The target was a ferredoxin from Actinomycetes, a member of a family of small iron–sulfur proteins that carry electrons.

Target sequence: MADRWRVEVDRSVCIGSGMCVGAAPDGFRLDTARQSHPVAPEAEATESVLAAAEGCPVEAIILTAADSGEAVFPPED

The starting design, a 76-residue minibinder: SNKMRRIAKKILKAMVKFLSEGDIDRARTFAERIAGNPKVHKFLENLLKVLKDDEDKLSDIEKETLKIVIKVLAAQ

Backbone model:
Amino acid sequence: MADRWRVEVDRSVCIGSGMCVGAAPDGFRLDTARQSHPVAPEAEATESVLAAAEGCPVEAIILTAADSGEAVFPPED
Amino acid sequence: SNKMRRIAKKILKAMVKFLSEGDIDRARTFAERIAGNPKVHKFLENLLKVLKDDEDKLSDIEKETLKIVIKVLAAQ
């Protein structure tokens, strides 16, 4: 059974690199101002979603475990 | 902080990627968007710390990339 993550994007930090859409095109979209949005507020905990979060150079993507609320990304510190 | 250093390294890696692909325009645009975002700007201060702390670990292309980023920031 795959875990699920809550996906949020801090659009005040997002610089519109497009790396999230490139890594996880089913999980993220860019609006007309090139700001990233999650396609849905929750996503399956897949490697592609994690790769999108890790690949964002400004770490605008926030992942939390949907069941526990435990932080998945970004790392603390 | 460790977060600021981590993000500075990611910014450098992205710039190296764009330049290694020969996409100078993308690298320039990326640097300009970073410099123009006040919340992101403080990560740039940590780029100099990354250079200073990891200088021996940086490849020649990484060093040249950092010079370009610094020049773009100085033009602000």

The site lay mostly on the target's loops. It offered nonpolar side chains at V13, I15, P57 and V58, small residues at S12, G16 and S17, and an acidic group at E59, with F73, P75 and D77 near the end of the chain. Helices contributed M19 and E54, and a strand contributed the positively charged R34.

All structures and binding outcomes here were computed, and none is an experimental finding. Each step altered the incumbent, meaning the best design so far, and was judged against it. Changes always refer to binder residues.

## Step 1: R6K+K10Q+I34E

R6K+K10Q+I34E was assessed, and the predicted verdict was a loss. Neither the start nor the variant could be placed reliably on the target, so no contacts explained it. The changes shortened one basic side chain in helix 1, neutralized another, and put an acid in place of a nonpolar residue in helix 2. None could be blamed alone, and the starting design remained the incumbent.

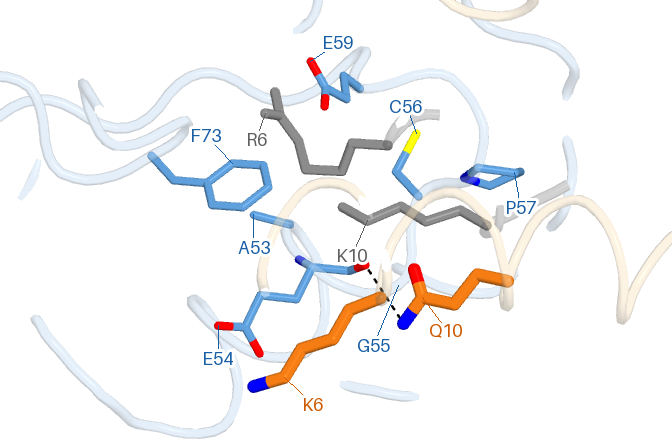
K10Q and R6K are shown with old side chains in gray, new ones in orange, and target residues including E54, P57 and E59 in blue. Throughout, dashed lines are the polar contacts of just the one model drawn; the text goes by what most predictions agree on, which may be fewer bonds.

## Step 2: N2Q

For N2Q, the computed binding verdict was neutral. The change kept an amide near the beginning of helix 1 and lengthened its side chain by one carbon. The binder's position on the target stayed uncertain, and N2 was retained.

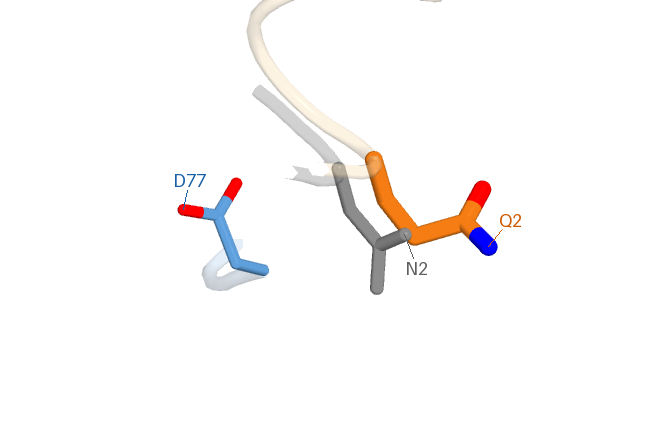
N2Q is shown with target D77.

## Step 3: I11R

The binder bearing I11R was predicted to stick to the target worse than the incumbent. A branched hydrocarbon in helix 1 became a long, charged side chain, which is costly to bury. With no dependable arrangement for either complex, the cause remained open. The change was dropped.

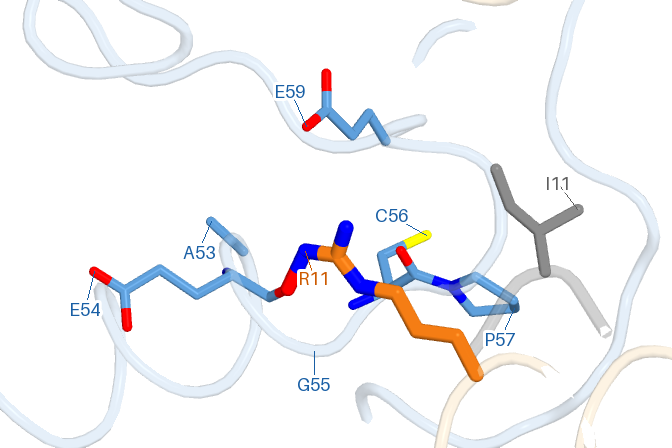
I11R is shown with target residues including E54, P57 and E59, with the old binder laid onto the new pose.

## Step 4: I11W

I11W received a predicted verdict of loss. Tryptophan kept the position largely nonpolar but added considerable bulk, and again there were no trustworthy contacts to read. Since arginine and tryptophan are both larger than isoleucine, limited room was one possible explanation for both results. I11 stayed.

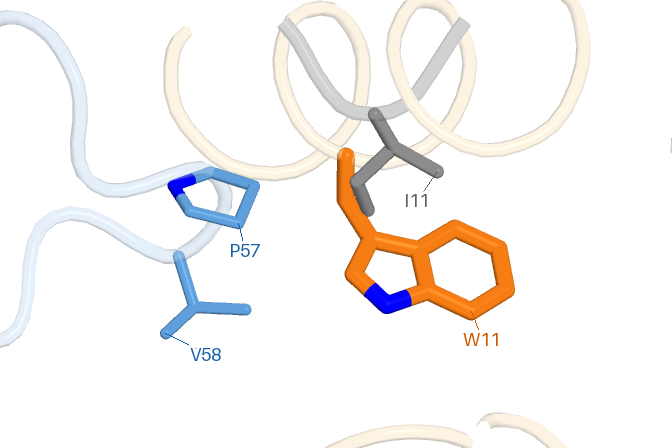
I11W is shown with target P57 and V58.

## Step 5: R33D

With R33D, the modelled binding verdict was neutral, and the change was not adopted. It reversed a charge in helix 2, but neither version had a settled position on the target. A tie between two such designs said little about what the residue could do in a formed interface.

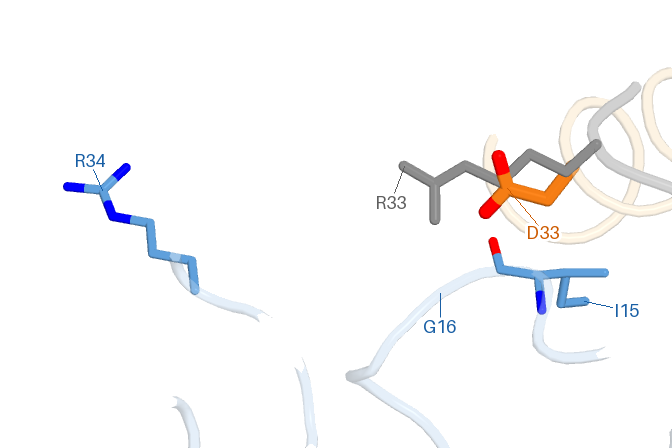
R33D is shown with target I15, G16 and R34.

## Step 6: R6H

The binder carrying R6H was expected to hold the target less well than the incumbent. Histidine is shorter than arginine and mostly uncharged at neutral pH. Lost reach or charge in helix 1 might have mattered, although the docking was too uncertain to identify a partner. R6 was kept.

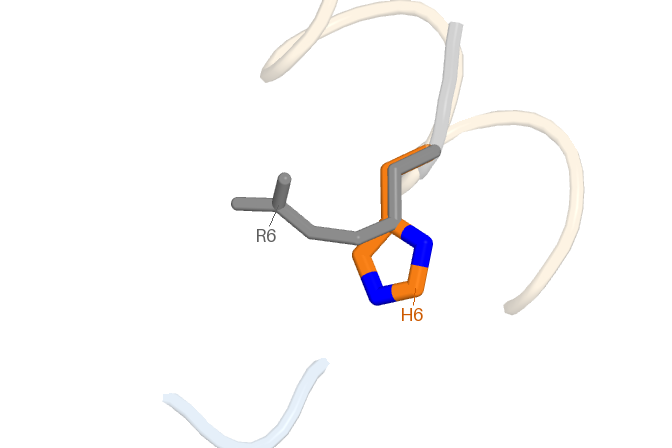
R6H is shown with the old binder laid onto the new pose and no target residue close enough to draw.

## Step 7: R6M

R6M was evaluated, and the prediction was a loss. Methionine preserved a long, flexible side chain but removed the charged, hydrogen-bonding tip. Contacts were still unresolved, yet together with R6H this suggested that arginine's guanidinium group was useful here. The starting design remained the incumbent.

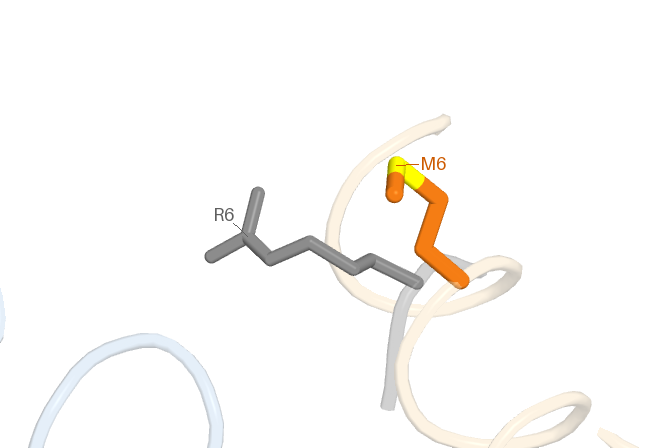
R6M is shown with the old binder superimposed on the new pose and no target residue within drawing range.

## Step 8: D54Y

For D54Y, the predicted binding verdict was favorable. The binder now took up a definable position on the target, although its new Y54, in helix 3, made no consistent contact there. The benefit was therefore presumably indirect, perhaps through the binder's own packing or the removal of a negative charge. The D54Y design became the incumbent.

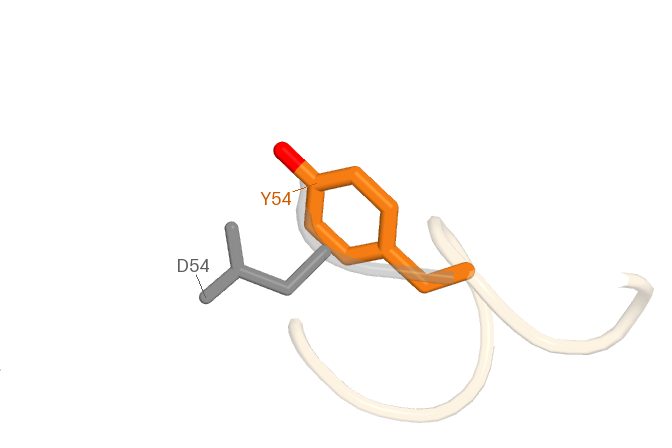
D54Y is shown with the old binder laid onto the new pose and no target residue near enough to include.

## Step 9: R6D

The binder bearing R6D was predicted to stick far worse than the incumbent. Binder R6 had rested against target E59 and P75 and formed a salt bridge with E59. With aspartate, the complex was no longer reliably defined. Replacing an attraction to E59 with a like charge was a plausible cause, and a need for this salt bridge also fitted the histidine and methionine results. The change was rejected.

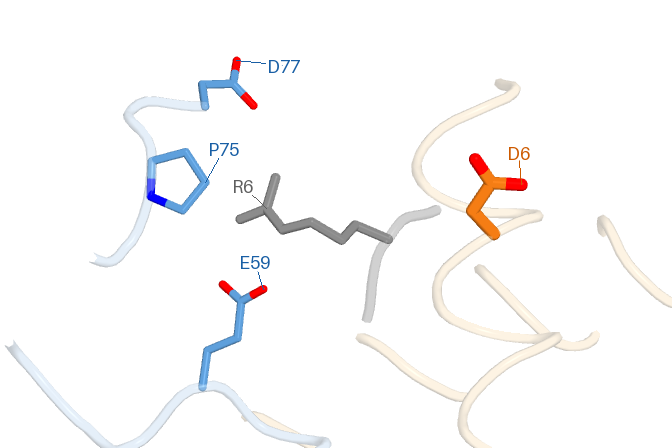
R6D is shown with target E59, P75 and D77, with the variant laid onto the earlier design's pose.

## Step 10: R33V

R33V drew a computed verdict of a large loss. From helix 2, binder R33 had hydrogen-bonded to the backbone of target I15 and G16 and lain against I15, despite the nearby positive charge of target R34. The valine variant had no dependable placement. Valine's side chain cannot donate hydrogen bonds, which probably contributed. Aspartate lacks that ability too, but R33D had been tried when there was no settled interface to lose. R33 stayed.

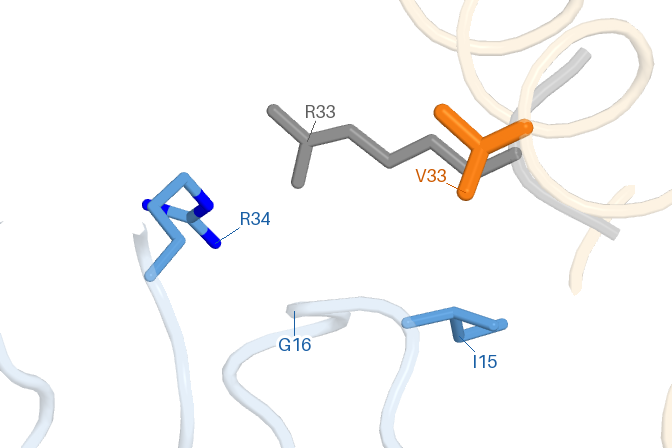
R33V is shown with target I15, G16 and R34.

## Step 11: R26T

With R26T, the modelled binding verdict was strongly unfavorable. Binder R26, in helix 2, had only grazed target S17, yet the variant could no longer be docked with confidence. So slight a contact did not explain so large an effect. Threonine is short and branches close to the backbone, so it may have suited this helical position poorly. The incumbent was unchanged.

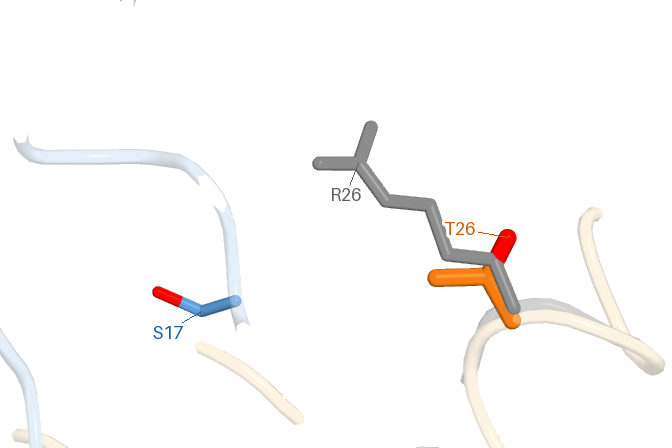
R26T is shown with target S17.

## Step 12: F30I

The binder carrying F30I was predicted to hold the target far better than the incumbent. In helix 2, F30 had packed against target I15, S17 and P57, whereas I30 only brushed I15. Meanwhile binder I34, a turn further along, gained contact with target V58. Removing the bulky ring may have let the helix settle more comfortably on the nonpolar patch, so that less contact at one residue served the whole interface. F30I joined D54Y in the incumbent.

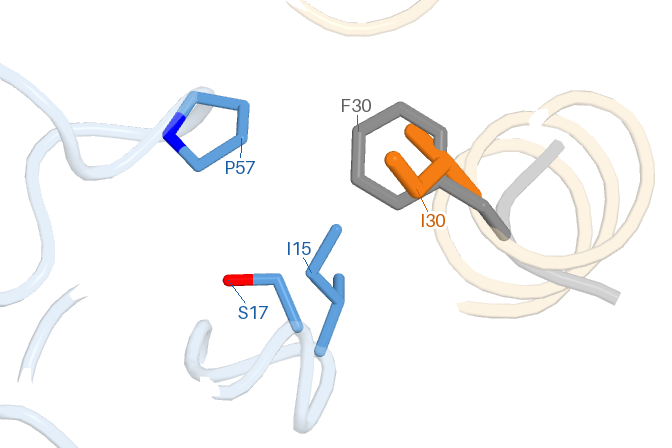
F30I is shown with target I15, S17 and P57.

## Step 13: I7L

I7L was assessed, and the predicted verdict was a large loss. Both isomers lay against target V58 and E59 from helix 1, but elsewhere the binder's loop residues K39 and V40 lost their contact with target V13. Moving the side chain's branch point apparently shifted the fit enough to loosen another part of the interface. I7 was retained.

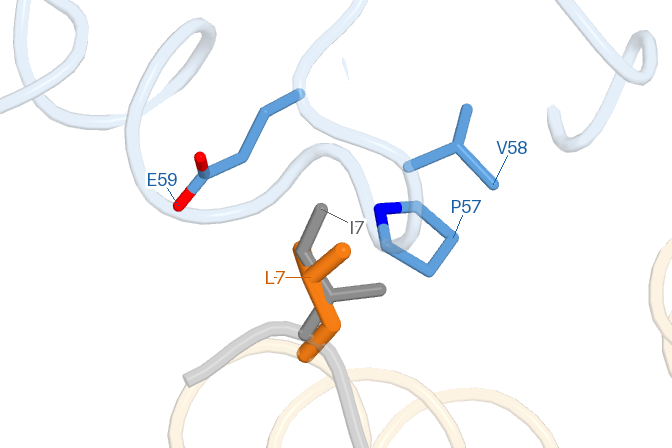
I7L is shown with target P57, V58 and E59.

## Step 14: A8S

For A8S, the computed binding verdict was favorable. Neither alanine nor serine at this helix 1 position made a lasting contact with the target. However, binder R33 no longer sat close to the like-charged target R34. A small rearrangement may have eased that repulsion, though the contacts did not show how serine would cause it. A8S was carried forward.

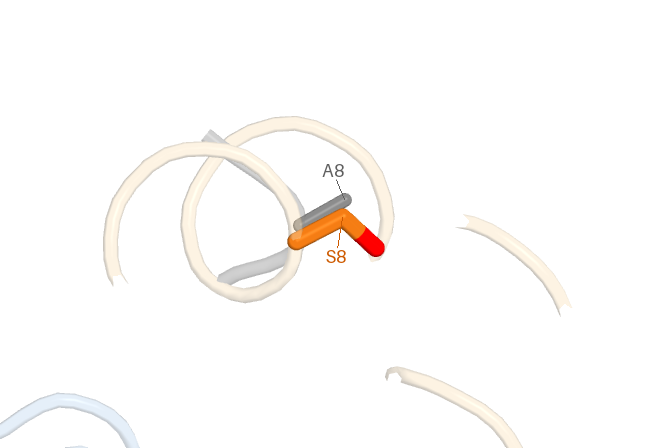
A8S is shown with no target residue close enough to draw.

## Step 15: R6N

The binder bearing R6N was expected to stick far worse than the incumbent. R6 had still touched target P75 and formed its salt bridge with target E59, while the asparagine variant had no clear binding position. Because asparagine is neutral, a heavy loss evidently did not require repulsion, and giving up arginine's reach and charge seemed sufficient. The change was discarded.

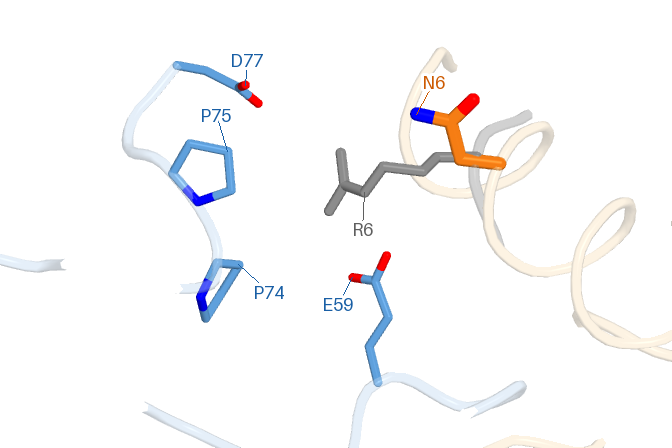
R6N is shown with target E59, P74, P75 and D77.

## Step 16: R26M+T29S+V40L

R26M+T29S+V40L received a predicted verdict of gain. In this incumbent, binder R26 lay against target R34, bringing positive charges together. M26 made only glancing contact with target G16, S17 and R34. Methionine may have removed the repulsion while remaining long and helix-friendly, unlike the threonine tried earlier.

Binder position 29, also in helix 2, had no persistent target contact before or after. In the binder's loop, L40 met target V13 and V58 as V40 had, but with a larger nonpolar side chain, while K39 stopped packing against target S12. All three changes entered the incumbent, and none could be credited separately.

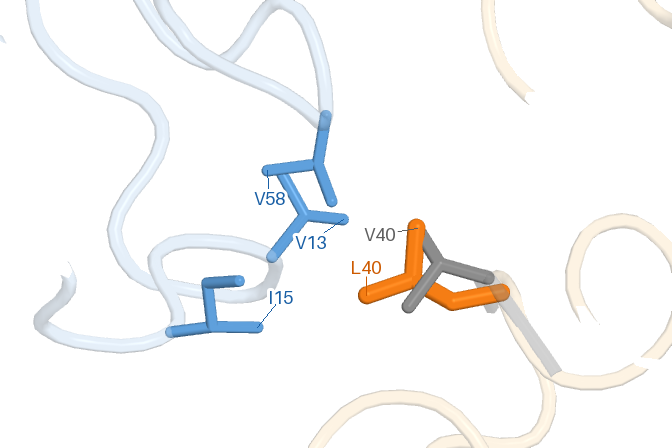
V40L is shown with target V13, I15 and V58.

## Step 17: K10R

With K10R, the modelled binding verdict was unfavorable. From helix 1, K10 had hydrogen-bonded to the backbone of target E54, packed against target P57 and E59, and formed a salt bridge with E59. Arginine kept all of this and added packing against E54, so the contacts did not explain the loss. Its broader tip may have fitted less comfortably. K10 was kept.

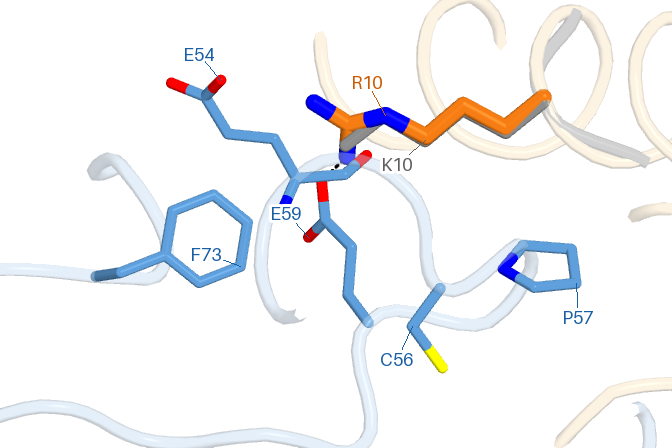
K10R is shown with target E54, C56, P57, E59 and F73.

## The resulting design and its interface

The best design carried A8S+R26M+T29S+F30I+V40L+D54Y. It was predicted to bind far better than the start, with a confidently modelled interface.

Final sequence: SNKMRRISKKILKAMVKFLSEGDIDMARSIAERIAGNPKLHKFLENLLKVLKDYEDKLSDIEKETLKIVIKVLAAQ

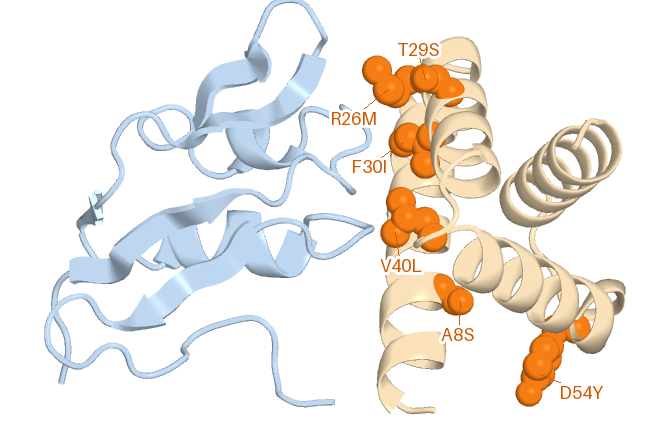
The whole final complex is shown with the target in pale blue, the binder in pale orange, and side chains that differ from the start as orange spheres.

The predictions favored positive side chains on helix 1 facing target E59, specifically arginine at binder position 6 and lysine at 10. Beside them lay a nonpolar face: binder I11 and A14 met target P57, A14 also met target M19, and F18 covered target S17 and M19, although A14 and F18 were never varied. Isoleucine was preferred to the alternatives tried at both 7 and 11.

Against the target's V13, I15 and V58 patch, the favored design presented medium-sized aliphatic residues, I30, I34 and L40, of which only I30 was tested alone. Hydrogen bonds bordered this patch, from binder R33 to the backbone of target I15, and from the unvaried binder N37 and K39 to target S12. Away from direct contact, the predictions also favored binder S8 and Y54.

The predictions argued against removing the charge at binder position 6, enlarging 11, keeping phenylalanine at 30, or placing short, branched residues at 26 or 33. More tentatively, they favored keeping positive charge clear of target R34. They also favored exact shape over mere chemical similarity, since even leucine at 7 and arginine at 10 weakened predicted binding.